Researcher: The target is the 16S rRNA (Guanine(966)-N(2))-methyltransferase RsmD from Bacillota.
Target sequence: MIKVIGGEFRGRSLASVPGESTRPPLARVRAAVANILAGYIEGASVLDLFAGTGSYSIELISRGARSATCIDKNPKAVETVRRNLASLGIEDRVRLITGDATRIVDLLEKSGCRYEIILVAPPYFTELDEKTMEILGRSPLVDPAGIVVLQQHRRERMEEKWGRLSLRKTYSYGDTRISTYLPDLSDNA
Starting binder, 65 residues: QKEIIAAYEEVVADFEATPEPSPALKKIFSITEAQFAEFMKNPTSQNASKLKRAMLRFEITLEQQ

In silico complex, binder last:
């Protein structure tokens, strides 16, 4: 059972993905990520590249984010997010996309989209963490005053820099590592 | 509105007090100035939020210098 931890929808329950054995982030990790992001949340556009049940994005909207784009390649996950949004009455604040996050990033770039918060929480030990961060590191999707949150298992490879994204801080919660990255403000031109 | 203007004035003071500001600090200060101008022209909650995030990034960048 997944609950919204803070904000407008505190205490509301979210449905799990049917037939899925993967675990959503622990409640303490979701709360910790929201606290790390406290200065970024209000009015923010959020991109959630591996949405699962939508628990991260819904938590941020509950705490004042303006909107989210939620991506997951599993159609059952996307349908679960849709149901959770409907139950909360916020479907119109979230764009849902079924697809490969690494390909969808290219489409969002061509549309001129910018995000203040990007969440990268792929399944552990799939190398999707590295592939996604490499693409984001050469992408203009992150607002100059924005932030990228990377969730990894503590034993996965950590980098201080992904293209134009530089590590700001790391946080440990058991086997979960949360890393934050900021876009470089330097210009090579 | 008064509180955000006061916070911006602190950013300006901190920038003016910085000897030889880095290119990164100069860039975020320029972004913050543009966001402040937009907030003053159109003081929506969205523009307030954009300005606050720019000022947060300025503070982070200043501390890293």
């Amino acid at each position: 059972m997944i609950k919204v931890i803070g904000g407008e929808f505190r205490g509301r329950s979210l449905a799990s993905v049917p037939g899925e054995s993967t675990r959503p982030p622990l409640a303490r990790v979701r709360a910790a990520v929201a606290n790390i992001l406290a200065g970024y949340i209000e009015g923010a556009s959020v991109l959630d590249l591996f949405a699962g049940t939508g628990s991260y994005s819904i938590e941020l909207i509950s705490r004042g984010a303006r909107s989210a784009t939620c991506i997951d390649k599993n159609p059952k996950a996307v349908e679960t997010v849709r149901r959770n949004l409907a139950s909360l009455g916020i479907e119109d604040r979230v764009r849902l996309i079924t697809g490969d996050a690494t390909r969808i990033v290219d489409l969002l770039e061509k549309s001129g989209c910018r995000y203040e918060i990007i969440l990268v929480a792929p399944p552990y030990f799939t190398e999707l963490d590295e592939k996604t961060m490499e693409i984001l590191g050469r992408s203009p999707l992150v607002d100059p005053a924005g932030i990228v949150v990377l969730q990894q298992h503590r034993r996965e490879r950590m980098e201080e820099k992904w293209g134009r994204l530089s590590l700001r801080k790391t946080y440990s919660y058991g086997d979960t590592r949360i890393s934050t990255y900021l876009p470089d403000l330097s210009d090579n031109a | 509105q008064k509180e955000i203007i006061a916070a911006y004035e602190e950013v300006v003071a901190d920038f003016e007090a910085t000897p030889e500001p880095s290119p990164a600090l100069k860039k975020i200060f320029s972004i913050t100035e543009a966001q402040f101008a937009e907030f003053m022209k159109n003081p929506t909650s969205q523009n307030a939020s954009k300005l606050k995030r720019a000022m947060l990034r300025f503070e982070i960048t200043l501390e890293q210098q």
Structures and effects here are all computed, not measured: each effect comes from comparing how a structure prediction model scores the interfaces.

The first candidate carries four edits: Ile28 to Thr, Ile31 to Val, Ser49 to Trp and Arg53 to Met. In the parent, binder helix 2 places Ile28 against target Leu185 and Ile31 against target Pro144. On helix 3, Ser49 hydrogen-bonds to the backbone of target Glu42, while Arg53 hydrogen-bonds to the backbone of Tyr40 and Glu42 and packs against Tyr40, Ala44 and Glu116. What happens?

Modeller: The set is predicted to be strongly harmful, so the parent stays. The model no longer settles on a reliable placement for the binder, leaving no new contacts to interpret. Greasy contacts and polar ones are altered together, and this candidate alone can't say which loss matters most.

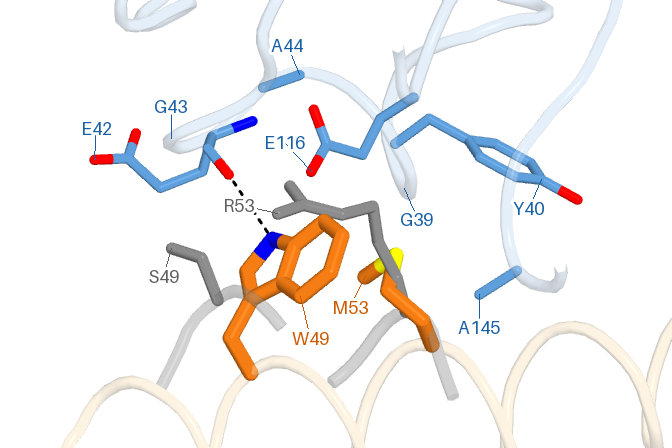
Close-up of the edits Arg53 to Met and Ser49 to Trp, with old side chains gray, new ones orange, and target residues Gly39, Tyr40, Glu42, Gly43, Ala44, Glu116 and Ala145 blue. Dashes in these pictures mark polar contacts in a single prediction; the description keeps to bonds found in a majority of the models.

Researcher: Next is a single edit, Ile60 to Met, on helix 3. Ile60 packs against target Arg168 and Leu182. Does Met serve as well?

Modeller: It underperforms in silico, and the parent is kept. Met60 still packs against both Arg168 and Leu182, so the contacts don't explain the drop. Perhaps the flexible, unbranched Met fills this spot less neatly than Ile.

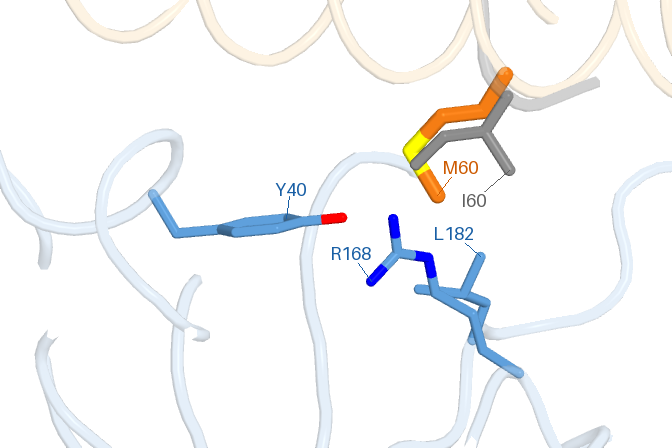
Close-up of the edit Ile60 to Met, with target residues Tyr40, Arg168 and Leu182.

Researcher: Now Arg57 to Pro, also on helix 3. Arg57 hydrogen-bonds to the backbone of target Pro144 and Pro183, and packs against Ala145, Leu182 and Leu185.

Modeller: Computed binding goes down sharply; the parent is unchanged. No dependable pose remains. Pro can't make Arg's side-chain hydrogen bonds, and it tends to disrupt helices, so both effects may contribute.

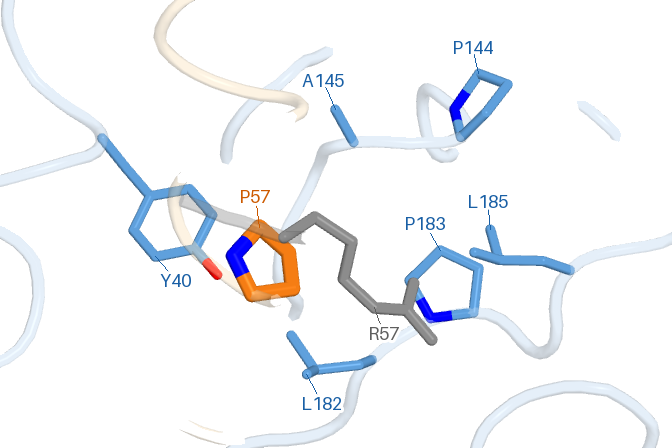
Close-up of the edit Arg57 to Pro, with target residues Tyr40, Pro144, Ala145, Leu182, Pro183 and Leu185.

Researcher: What about Lys2 to Arg, on helix 1? Lys2 has no steady contact with the target.

Modeller: This edit is computed to be favorable, and the candidate becomes the new parent. Yet Arg2 has no steady target contact either, and the positive charge is the same. The contacts offer no reason for the gain.

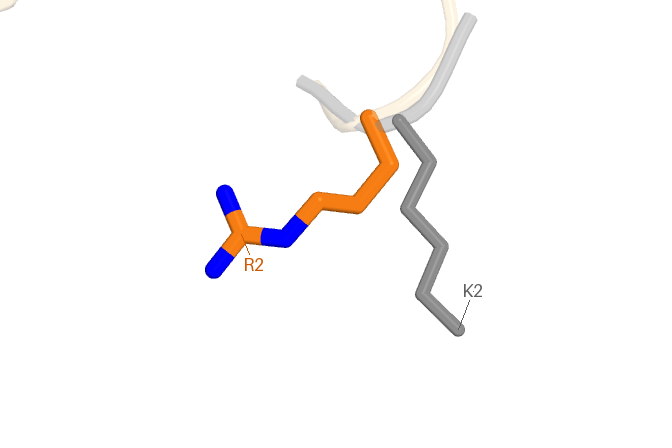
Close-up of the edit Lys2 to Arg, with no target residue close enough to be drawn.

Researcher: With Arg2 in place, the next candidate changes Ile31 to Val on helix 2. Ile31 packs against target Pro144. Is one carbon a real difference?

Modeller: Apparently so: the edit is predicted to be harmful, and the parent stays. Val31 loses the steady contact with Pro144. The likely reason is size, since Val is greasy too but shorter.

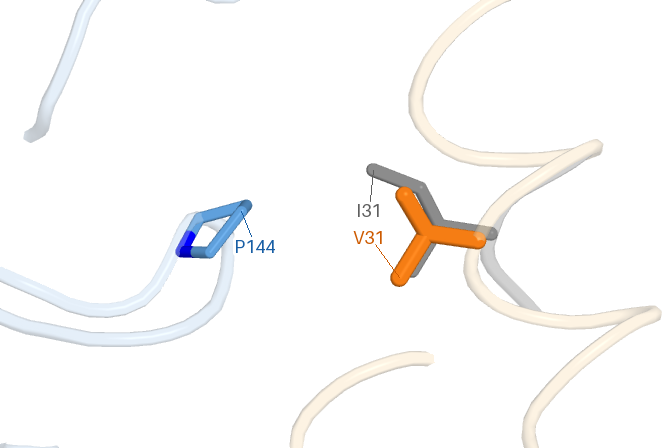
Close-up of the edit Ile31 to Val, with target residue Pro144.

Researcher: Further along helix 2, Gln35 to Arg. Gln35 makes no steady contact with the target.

Modeller: The candidate outperforms the parent in silico and replaces it. Arg35 forms a salt bridge with target Asp143. Opposite charges probably account for the gain, as the neutral Gln can't form such a pair.

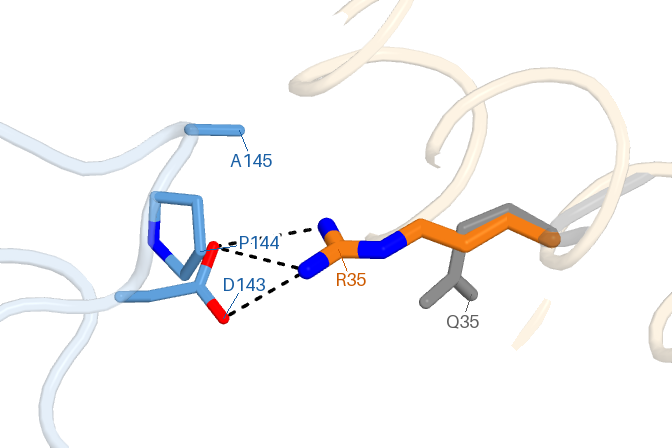
Close-up of the edit Gln35 to Arg, with target residues Asp143, Pro144 and Ala145.

Researcher: Four edits come together now: Ala24 to Gly and Lys27 to Tyr on helix 2, Leu56 to Phe and Ile60 to Met on helix 3. Ala24 and Lys27 both pack against target Leu185, Leu56 against Gly39 and Tyr40, and Ile60 against Arg168 and Leu182.

Modeller: Together they are computed to be very unfavorable, so the parent holds. Gly24 has only marginal contact with Leu185 and Ser186. Tyr27 reaches Pro144, Leu185 and Asn188, and the binder's unedited Thr61 picks up Leu185. Phe56 keeps Tyr40 but not Gly39, while Met60 holds its old contacts. Ile60 to Met is already unfavorable alone, though by less; how the rest of the loss divides is unclear.

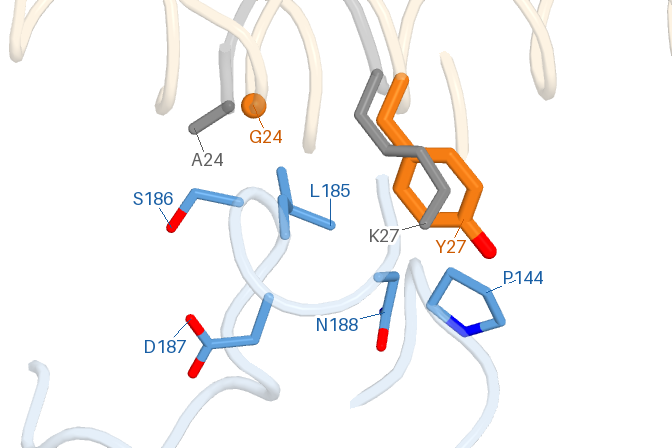
Close-up of the edits Lys27 to Tyr and Ala24 to Gly, with target residues Pro144, Leu185, Ser186, Asp187 and Asn188.

Researcher: Consider Arg53 to Trp by itself. In this parent, Arg53 hydrogen-bonds to the backbone of target Tyr40 and Glu42 and packs against Tyr40 and Glu116. Could a large aromatic ring do the job?

Modeller: Not according to the model: computed binding goes down, and the parent remains. Trp53 packs more widely, against Tyr40, Gly43, Ala44 and Glu116, but keeps only the hydrogen bond to Tyr40's backbone. The extra packing seems not to repay the lost hydrogen bond and positive charge.

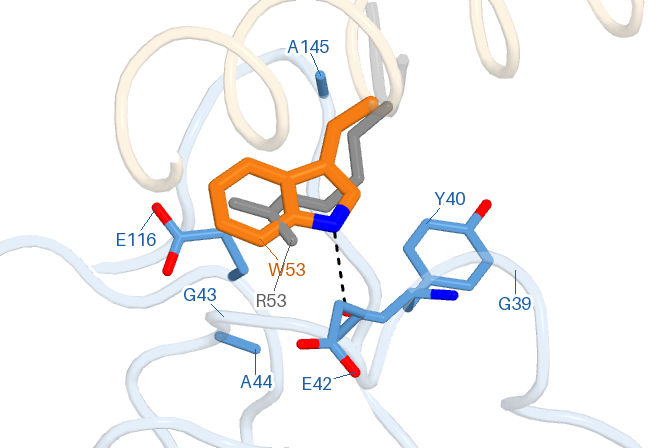
Close-up of the edit Arg53 to Trp, with target residues Gly39, Tyr40, Glu42, Gly43, Ala44, Glu116 and Ala145.

Researcher: Then Leu56 to Ala, on the same helix. Leu56 packs against target Gly39 and Tyr40.

Modeller: The edit is predicted to be harmful, and the parent is retained. Ala56 has no steady contact with the target. Its side chain is probably too small to reach the surface that Leu covers.

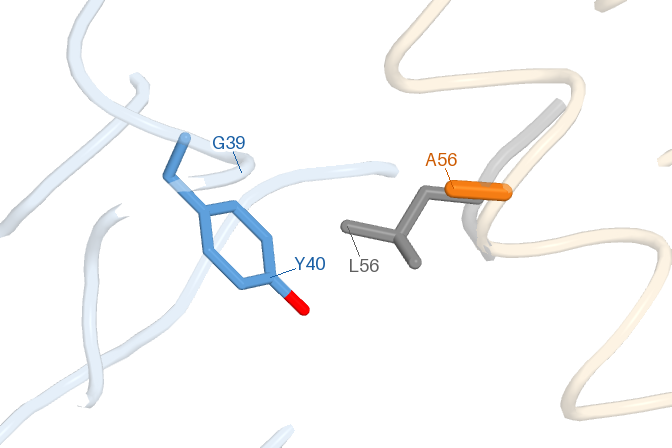
Close-up of the edit Leu56 to Ala, with target residues Gly39 and Tyr40.

Researcher: Another group: Ile31 to Asn, Arg53 to His, Ala54 to Gly and Arg57 to Gln. Ile31 packs against target Pro144, and Ala54 only grazes Ala145. Arg53 and Arg57 make the backbone hydrogen bonds and packing already described.

Modeller: This candidate falls far behind in silico, and the parent stands. The predicted pose is too uncertain to read contacts from. Swapping greasy Ile for polar Asn and replacing two arginines may all hurt, but the group can't be untangled.

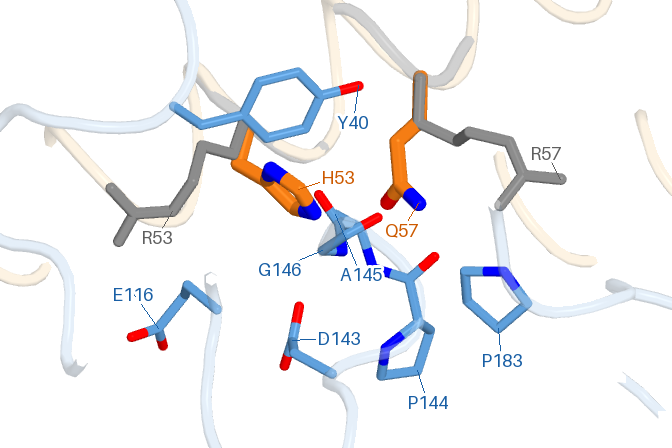
Close-up of the edits Arg53 to His and Arg57 to Gln, laid onto the earlier design's pose, with target residues Tyr40, Glu116, Asp143, Pro144, Ala145, Gly146 and Pro183.

Researcher: The next four are Phe29 to Leu and Glu33 to Gln on helix 2, with Ser49 to Ala and Lys50 to Asn on helix 3. Only Ser49 has a steady target contact, its hydrogen bond to the backbone of Glu42.

Modeller: Despite removing that hydrogen bond, the set is predicted to be helpful, and this candidate becomes the parent. Ala49 packs against Glu42, and the binder's unedited Gln46 now packs against target Gly43. The other three new residues have no steady target contact. A small residue at 49 may let the surfaces sit well together, but no single edit can claim the gain.

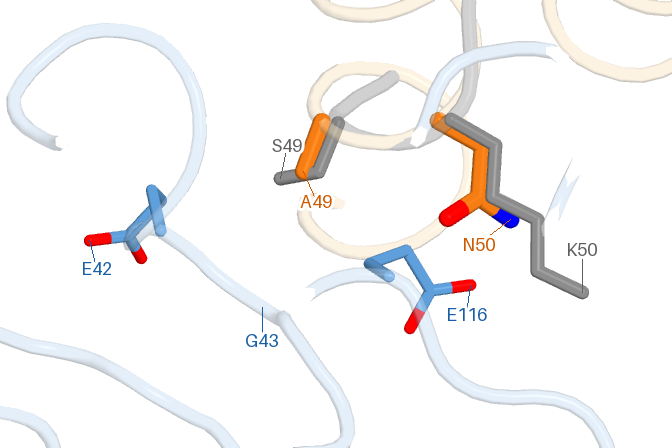
Close-up of the edits Ser49 to Ala and Lys50 to Asn, with target residues Glu42, Gly43 and Glu116.

Researcher: From this parent, Ala54 to Leu on helix 3. Ala54 barely meets target Ala145, so there might be room for more grease.

Modeller: The edit is computed to be unfavorable, and the parent stays. Leu54 does pack against Ala145, but elsewhere Arg35 loses its salt bridge with Asp143 and Gln46 its packing against Arg66. The bulkier side chain may shift the binder, costing more than it adds.

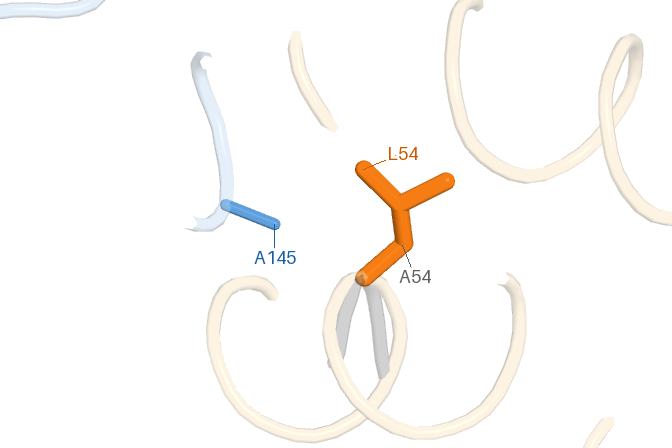
Close-up of the edit Ala54 to Leu, with target residue Ala145.

Researcher: Now Ala24 to Arg, Arg53 to Met, Leu56 to Phe and Arg57 to Leu, all at once. Ala24 packs against target Leu185, and Leu56 against Gly39 and Tyr40. The two arginines still hold their backbone hydrogen bonds.

Modeller: Computed binding drops severely, and the parent is kept. The model again finds no trustworthy pose. Both Met and Leu lack the charge and hydrogen-bonding ability of Arg, which may contribute, though the share of each edit is unknown.

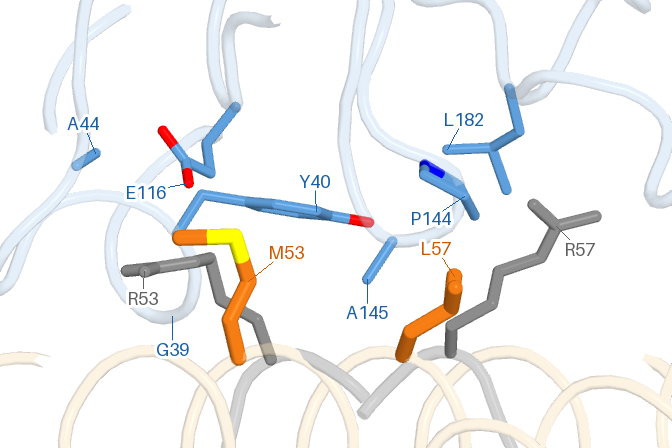
Close-up of the edits Arg53 to Met and Arg57 to Leu, with target residues Gly39, Tyr40, Ala44, Glu116, Pro144, Ala145 and Leu182.

Researcher: Arg53 to Met can be judged alone in the next candidate. Arg53 still bonds to the backbone of target Tyr40 and Glu42, and packs against Tyr40 and Glu116.

Modeller: Alone, it underperforms the parent, which remains in place, but the fall is smaller than for the groups containing it. Met53 packs against Tyr40, Glu116 and Ala145, with neither hydrogen bond. Greasy contact probably can't replace Arg's polar role here.

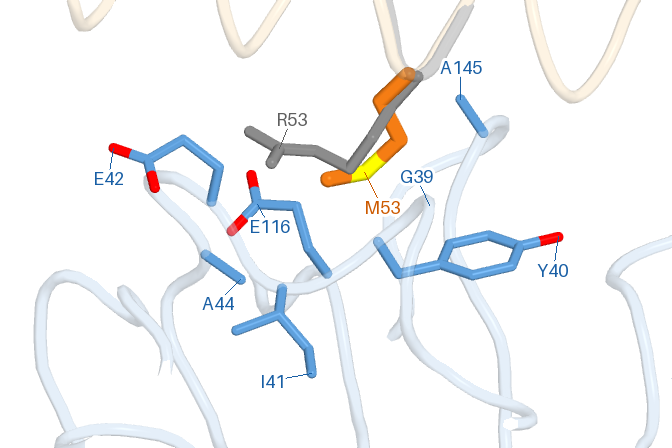
Close-up of the edit Arg53 to Met, with target residues Gly39, Tyr40, Ile41, Glu42, Ala44, Glu116 and Ala145.

Researcher: One more group: Ala6 to Glu and Glu10 to Gln on helix 1, Asn42 to Glu in a loop, and Arg57 to Lys. The first three positions have no steady target contact. Arg57 bonds to the backbone of target Pro144 and Pro183 and packs against Ala145, Leu182 and Leu185.

Modeller: The set is predicted to be harmless, with no real change, so the parent is not replaced. Lys57 keeps the hydrogen bond to Pro183's backbone and the packing against Ala145 and Leu185, but loses the bond to Pro144 and the contact with Leu182. Its retained positive charge may help it stand in for Arg, unless another edit offsets a small cost.

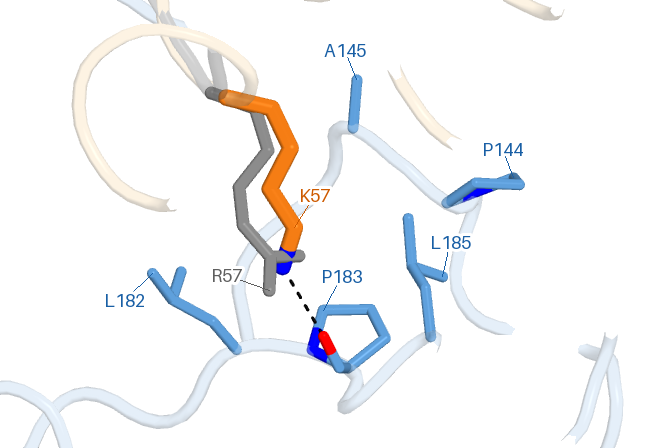
Close-up of the edit Arg57 to Lys, with target residues Pro144, Ala145, Leu182, Pro183 and Leu185.

Researcher: Which design finishes on top, and what does it teach?

Modeller: The best is the parent left standing, which differs from the start by Lys2 to Arg, Phe29 to Leu, Glu33 to Gln, Gln35 to Arg, Ser49 to Ala and Lys50 to Asn. It is predicted to be far better than the starting design.
Final design: QREIIAAYEEVVADFEATPEPSPALKKILSITQARFAEFMKNPTSQNAANLKRAMLRFEITLEQQ

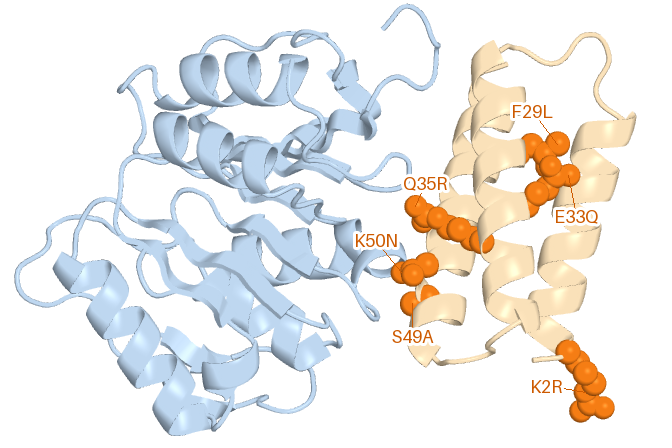
The whole final complex, with the target pale blue, the binder pale orange, and the side chains that differ from the start shown as orange spheres.

Researcher: So what does this target want from a binder?

Modeller: The predictions favor a helix 3 that combines arginines with well-fitted greasy residues. Position 53 wants Arg, which bonds to the backbone of target Tyr40 and Glu42; Met and Trp both lose out when tested alone. Position 57 favors a long, positively charged side chain near Pro144 and Pro183. Lys looks tolerable there, though it is tested only in company, and Pro should be avoided.

Leu56 should stay large enough to cover Gly39 and Tyr40, since Ala falls short; Phe appears only in failing groups, so it remains unsettled. Ile is favored over Met at 60, beside Arg168 and Leu182. Position 54 favors small Ala over Leu, and small Ala also appears to suit 49, though that edit arrives with three others.

On helix 2, Ile31 suits Pro144 better than the shorter Val, and Arg35 is favored for its charge pairing with Asp143. Ala24, Lys27 and Ile28 all meet Leu185, but they change only within groups, so their individual needs stay open. The benefit of Arg2 is predicted but unexplained. Overall, the computed results warn against trading the helix 3 arginines for grease, trimming greasy residues that already fit, or adding bulk where the surfaces are close.